Side-chain substitutions in a minibinder designed against Coq4

A protein surface that mixes hydrocarbon side chains with polar and charged groups poses a double problem: a binder must cover the nonpolar parts while compensating any polar group that it takes away from water. The site considered here, on the coenzyme Q (ubiquinone) biosynthesis protein Coq4 from Flavobacteriaceae, presented such a mixture across helices and loops. All structures and binding effects described below were computed, and experiments would be needed to confirm them.

Target sequence: MKELIIETLYKSIKKPYQMAFKKTVDAWNVSISEFLQYDENSLGFHLGCFLLKYNFQVQPQLEEHDVYHVLTNTGITVKDEIDMQFYLFGNGKRSPFVLIVLLTGILFYPFEYKSFINSYRKGKNAHQFYHLNFLKMLHIPLKDIQFSFNIK

Starting binder sequence: SSEEEELDVEQVKKTLEELKEEYKKLKENPTKESIEEMIEKVESLISRINLFLKVAETEGYGTPEQVKELKEAKKEAEKILEELKKMLQ

Backbone model:
Amino acid sequence: MKELIIETLYKSIKKPYQMAFKKTVDAWNVSISEFLQYDENSLGFHLGCFLLKYNFQVQPQLEEHDVYHVLTNTGITVKDEIDMQFYLFGNGKRSPFVLIVLLTGILFYPFEYKSFINSYRKGKNAHQFYHLNFLKMLHIPLKDIQFSFNIK
Amino acid sequence: SSEEEELDVEQVKKTLEELKEEYKKLKENPTKESIEEMIEKVESLISRINLFLKVAETEGYGTPEQVKELKEAKKEAEKILEELKKMLQ
Repeated sequence: MKELIIETLYKSIKKPYQMAFKKTVDAWNVSISEFLQYDENSLGFHLGCFLLKYNFQVQPQLEEHDVYHVLTNTGITVKDEIDMQFYLFGNGKRSPFVLIVLLTGILFYPFEYKSFINSYRKGKNAHQFYHLNFLKMLHIPLKDIQFSFNIK
Repeated sequence: SSEEEELDVEQVKKTLEELKEEYKKLKENPTKESIEEMIEKVESLISRINLFLKVAETEGYGTPEQVKELKEAKKEAEKILEELKKMLQ
């Protein structure tokens, strides 16, 4: 029962999220096979691995969102997605989608507030990275990006 | 692409200014631990500057002025780093 309610709310948020990304970001037009041709230590290769691991297809205009998962090493459950948005909020991101997901977390996952606060603190302690042009950074080693921006 | 800002260049400059102020305070009462902590912070800033310079070089990202500002910030950070390392001798 609770699981069904939460899943329905996630689906309701997913559509506005996809629409917001379409409005603000051009599609990269990079396939999974192209990602996997990057060096094995690179952001691009790890993004390809993330997509394969979860049996995702490249979704145009959602590439940046998937990069956030790779950079922050964040899973794909509803709670994990909320944690990641608190991370991005701490890092300085203020999009309507971020704000809606934070509200959802407060209303429907109130007992996870320690996890949310911890994610916020991690994002605040990292140097600002949410706005970077990751398409231009696919060749750069993932660990170098994480070290340079203190992404933990 | 209606507005494009190099927030990273401005954040690099802000971080450098904060480190300069922290360095002034550190010199008033230096400890081995505080010096080592600041070395790590300065090295992290230099690493971020090097990453931005690498992206600018390989992808044509950023303006010549932004590259110049990053190189200048790197030189200032490297000077502070050298001074901190001498304080440990």

The binder had 89 residues, so every residue numbered 127 or higher belongs to the target. Each mutant was made from, and compared with, the best design up to that point, called the reference. The starting design served as the first reference.

E59F replaced a glutamate in binder helix 2 that lay against target K136. The prediction was that, if this substitution were made, binding would probably be compromised. The mutant could not be placed reliably on the target, leaving its contacts unknown. A phenyl ring may have been a poorer neighbor for lysine than a flexible, polar side chain.

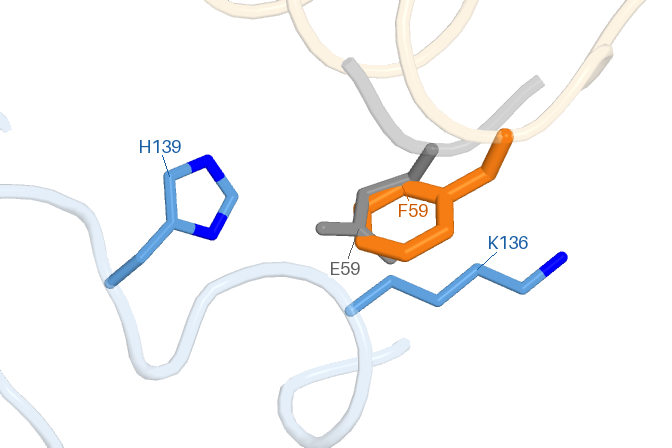
E59F with target K136 and H139, showing the old side chain in gray, the new one in orange and target residues in blue. Only one of the repeated predictions is pictured each time, with dashes for its possible hydrogen bonds; the discussion ignores those that don't recur across predictions.

L51S+F52H+Y61F altered L51, which rested on target M137, I140 and I145, together with F52, which met F149, and the loop residue Y61, which grazed N133. As a result, predicted affinity decreased sharply. No dependable binding geometry emerged. Making two nonpolar contact residues polar was a plausible cause, although the three effects were not separated.

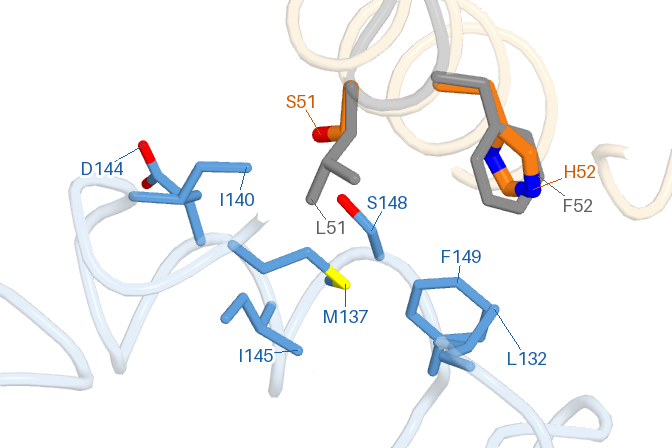
L51S and F52H, laid onto the earlier design's pose, with target L132, M137, I140, I145 and F149.

L7R changed a helix 1 leucine that had no persistent contact with the target. When it was modeled, the complex was stabilized, and this mutant became the reference. R7 lightly touched target Q128, Y130 and H131. Elsewhere, binder E4 settled against H131, while S47 and E59 gained backbone hydrogen bonds to S148 and K136, respectively. The long, polar arginine probably suited a polar loop that leucine had not engaged.

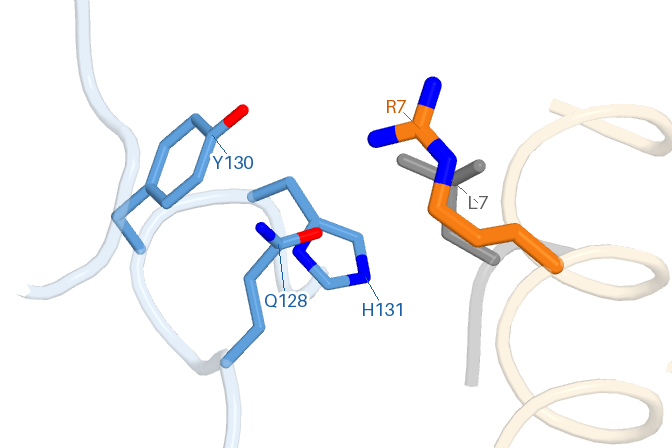
L7R with target Q128, Y130 and H131.

F52Y added a hydroxyl to a ring that, in this reference, contacted target L132 and F149. If it were made, binding would be expected to suffer. Y52 kept the F149 contact but lost L132, suggesting that the hydroxyl fitted poorly among these nonpolar side chains.

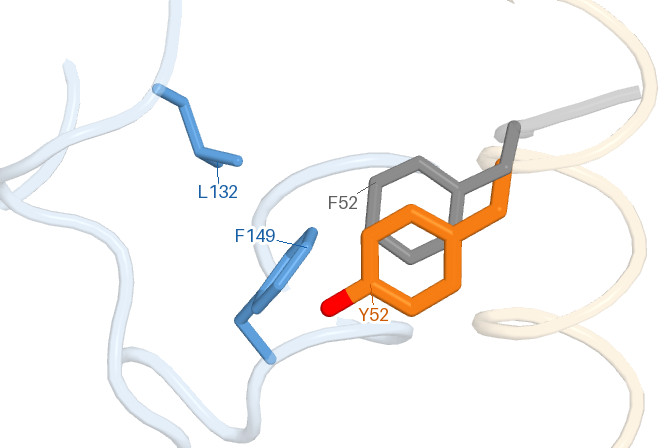
F52Y with target L132 and F149.

E40L replaced a helix 2 glutamate that only brushed target F147. Computed affinity held about level, and the substitution was not carried forward. L40 found no lasting partner. Binder R7 gained packing against H131 and Q11 a hydrogen bond to Q128, while the backbone bond from E59 to K136 disappeared. Position 40 seemed too peripheral to matter much.

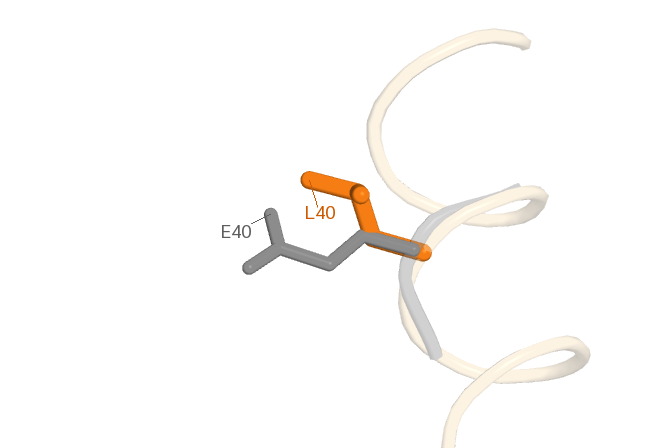
E40L, with no target residue close enough to be drawn.

R48L+F52W+K54E changed three helix 2 residues. R48 had lain against target H127, S148 and F149, forming hydrogen bonds to H127 and the S148 backbone; F52 had contacted L132 and F149, and K54 had skimmed H139. When the combination was modeled, the complex was strongly destabilized. Its geometry was uncertain. Lost hydrogen bonds, a larger ring and a reversed charge could each have contributed.

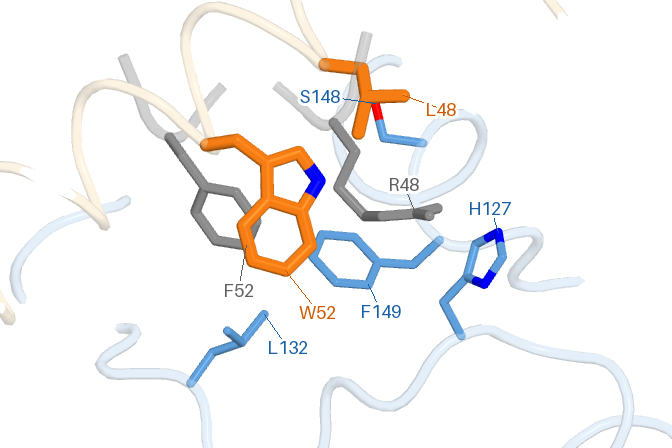
R48L and F52W with target H127, L132, S148 and F149.

R48Y put an aromatic ring in place of the same arginine, beside target H127, S148 and F149. Were it made, binding would be expected to weaken severely. No reliable placement was obtained. The broad, rigid ring presumably could neither follow the path of the arginine nor reproduce its hydrogen bonds.

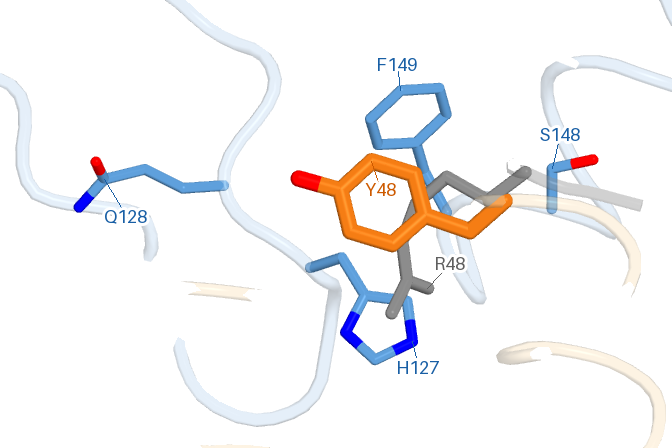
R48Y with target H127, Q128, S148 and F149.

R48L alone exchanged that hydrogen-bonding arginine for an aliphatic residue. As a result, predicted affinity decreased. L48 still contacted target H127, S148 and F149 but made no hydrogen bonds to them, and new bonds from binder R7 to Y130 and Q11 to the Q128 backbone did not compensate. Packing apparently supplied only part of what arginine offered. The milder loss also implied that F52W, K54E or both had added to the damage in the earlier combination.

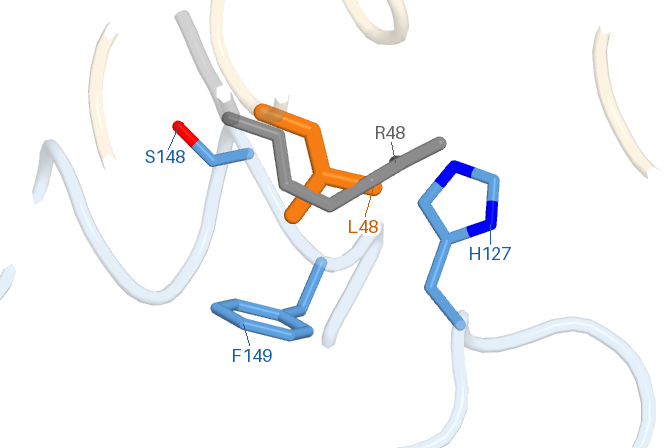
R48L with target H127, S148 and F149.

G60W replaced a loop glycine in marginal contact with target K136. In the model, the complex was greatly destabilized. W60 made no consistent target contact, and the neighboring E59 lost its backbone hydrogen bond to K136. The loop may have needed the conformational freedom of glycine to position the end of helix 2.

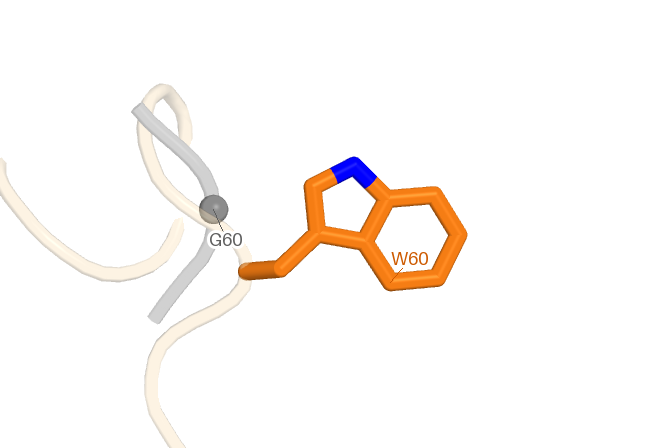
G60W, with no target residue near enough to be drawn.

D8S+V55L+E59Q altered D8, which hydrogen-bonded to target H131, and V55 and E59, which both lay against K136. If these substitutions were made, the calculations indicated, binding would probably improve, and the mutant became the reference. L55 packed against M137 and I140, S8 only grazed H131 and L132, and Q59 stayed on K136 without the backbone bond. Binder E4 gained contact with L132 and a hydrogen bond to the N133 backbone, while R7 bonded to Y130. Fuller coverage of the nonpolar patch and a better seated helix 1 were both plausible explanations, but no single substitution could be credited.

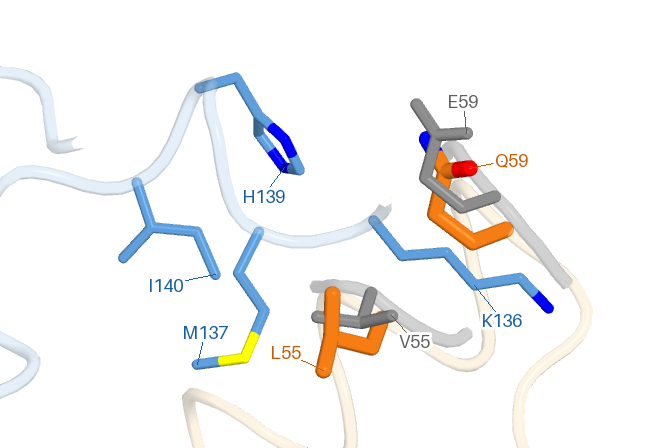
V55L and E59Q with target K136, M137, H139 and I140.

S8M+S47T+R48Q changed S8, near target H131 and L132; S47, which contacted F147 and hydrogen-bonded to S148; and R48, which bonded to H127 and the S148 backbone. As a result, computed affinity fell steeply. The binder's position could not be established. The shorter reach of glutamine fitted the other losses at position 48, though added bulk at position 8 or 47 might also have interfered.

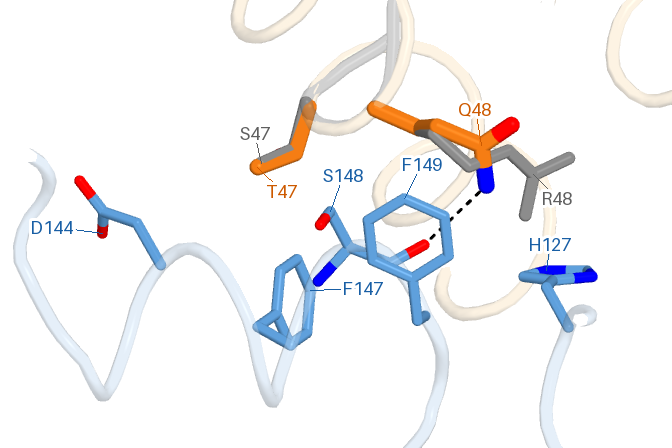
R48Q and S47T with target H127, D144, F147, S148 and F149.

L55P replaced the leucine lying on target M137 and I140. When it was modeled, the complex was heavily destabilized. No trustworthy arrangement was found. Proline lacks the amide hydrogen needed within a helix, so it probably distorted helix 2 as well as removing nonpolar surface.

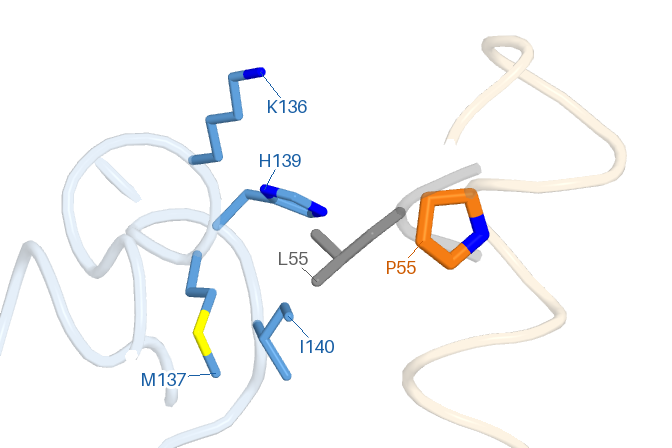
L55P with target K136, M137, H139 and I140.

K54I changed the lysine at the fringe of target H139. If it were made, binding strength would be expected to remain much the same, and the reference was retained. The binder adopted a different pose, with I54 loosely touching M137, I140, D144, I145, S148 and F149. An extra hydrophobic residue may have offered another way to cover this surface, without net benefit.

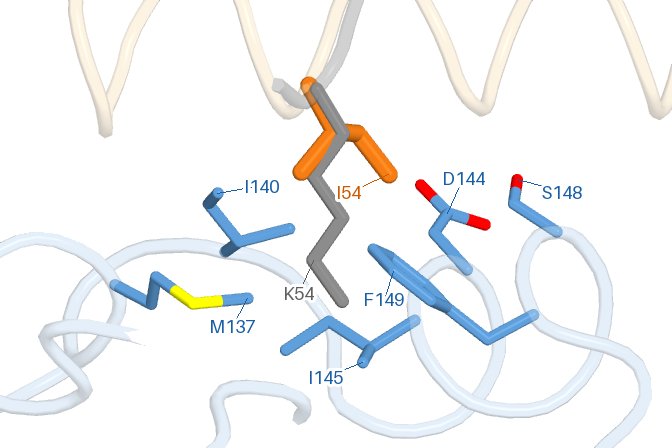
K54I, with the old binder laid onto the new pose, beside target M137, I140, D144, I145, S148 and F149.

E4N shortened and neutralized a helix 1 residue that contacted target H131, L132 and N133 and hydrogen-bonded to the N133 backbone. Predicted affinity decreased as a result. N4 engaged only H131, through packing and a bond to its backbone. Asparagine was probably too short to span the same stretch of loop.

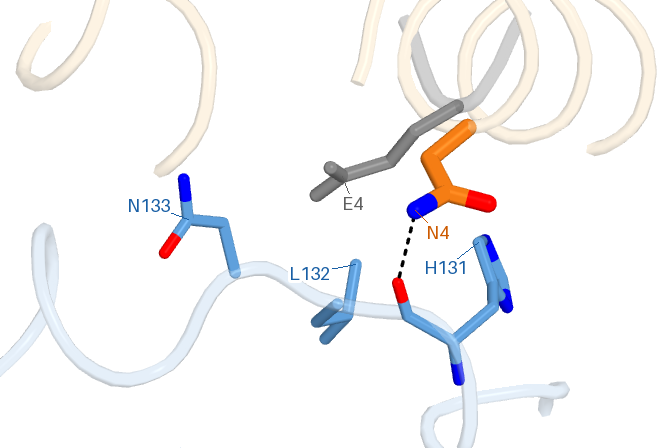
E4N with target H131, L132 and N133.

R7H+Q11H+T58Y altered R7, which bonded to target Q128 and Y130 and lay on H131; Q11, which also bonded to Q128; and T58, which lightly touched H139. When these were modeled, the complex was markedly destabilized. New contacts could not be assigned with confidence. The histidines may have lacked the reach to maintain the loop hydrogen bonds, but an effect of the bulky tyrosine could not be excluded.

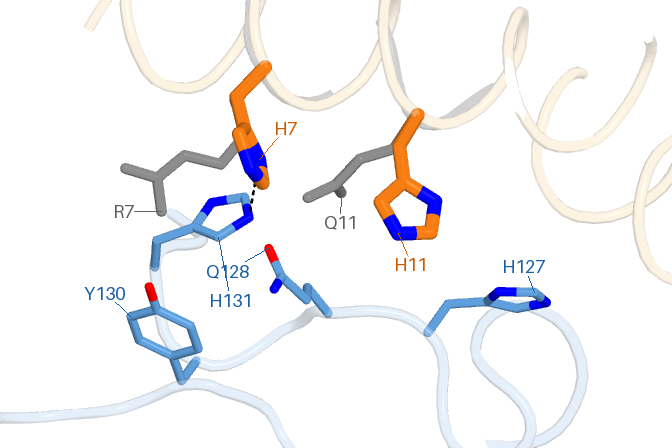
R7H and Q11H with target H127, Q128, Y130 and H131.

S47L+L51W+Q59W enlarged three helix 2 residues: S47 at target F147 and S148, L51 at M137, I140 and I145, and Q59 at K136. If all three changes were made, binding would, by prediction, be severely compromised. The model gave no well-defined complex. Crowding of a closely fitted surface and loss of the serine hydroxyl were likely causes, with the share of each substitution unknown.

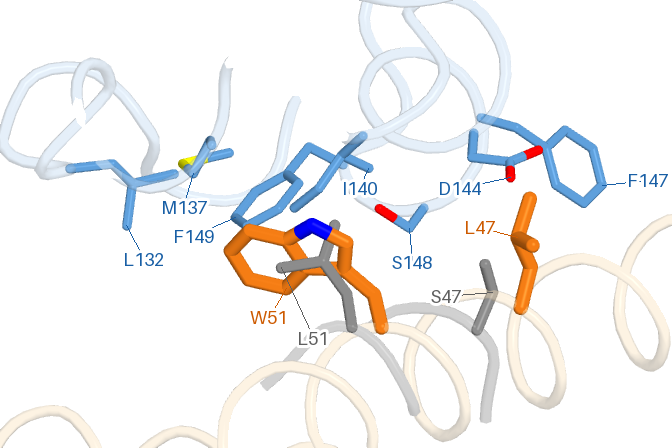
L51W and S47L with target L132, M137, I140, F147, S148 and F149.

E4H placed an imidazole where glutamate had stretched along target H131, L132 and N133. As a result, computed affinity dropped greatly. Like asparagine, histidine contacted only H131 and bonded to its backbone; binder S44 also lost its packing against F147. The loss of L132 and N133 again seemed costly, although the contacts did not fully explain why histidine fared worse.

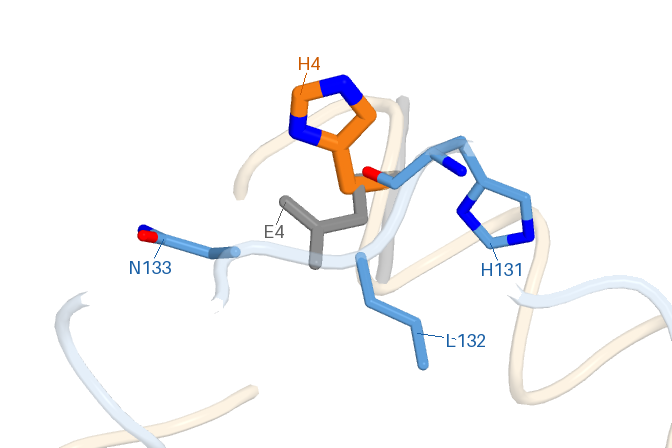
E4H with target H131, L132 and N133.

S44V replaced a helix 2 serine that touched target F147 and hydrogen-bonded to the backbone of F147 and S148. When it was modeled, the complex was strongly stabilized, and the mutant became the reference. V44 packed against both F147 and S148, and binder S8 gained a hydrogen bond to H131. Nonpolar contact beside the phenylalanine was apparently worth more than the serine's hydrogen bonds, which may only have replaced bonds to water.

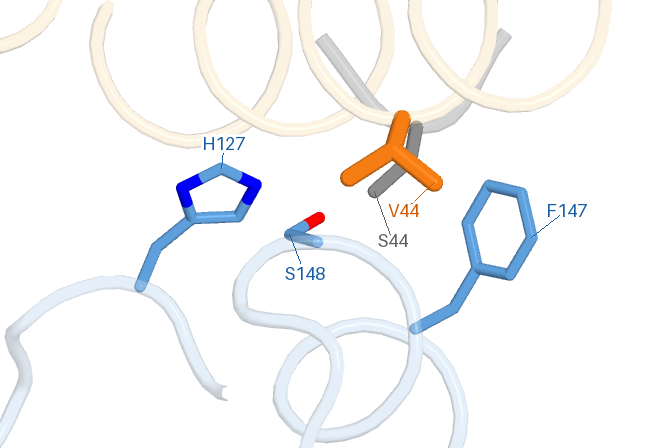
S44V with target H127, F147 and S148.

The best design overall was therefore L7R+D8S+S44V+V55L+E59Q. It was predicted to bind far better than the starting design, and its interface was modeled with confidence.

Final binder sequence: SSEEEERSVEQVKKTLEELKEEYKKLKENPTKESIEEMIEKVEVLISRINLFLKLAETQGYGTPEQVKELKEAKKEAEKILEELKKMLQ

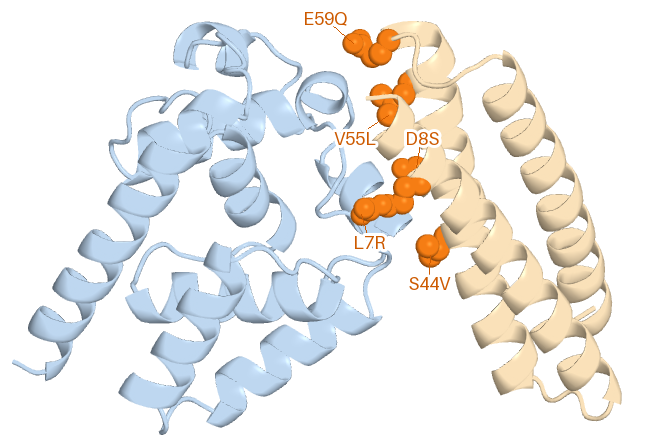
The whole final complex, with the target in pale blue, the binder in pale orange and side chains that differ from the start as orange spheres.

Taken together, the predictions favored a nonpolar strip along binder helix 2: V44 against target F147, L51 against M137, I140 and I145, F52 against L132 and F149, and L55 against M137 and I140. Within that strip, a small S47 hydrogen-bonded to S148, and R48 combined packing with bonds to H127 and the S148 backbone. Polar T58 and Q59 met H139 and K136 at the helix end. The preferences for V44, R48 and F52 rested on single substitutions, whereas the evidence for S47 and L51 came only from combinations.

On helix 1, the predictions favored mostly long, polar side chains facing the target loop, most clearly glutamate at position 4, against H131 and L132, and arginine at position 7, bonded to Q128 and Y130. Hydrogen bonds from S8 to H131 and Q11 to Q128, and a salt bridge from E5 to K136, completed this side. The predictions argued against shorter side chains at position 4, replacement of R48, added polarity at position 52, aromatic residues at positions 59 and 60, proline within helix 2, and enlarging several closely fitted residues at once.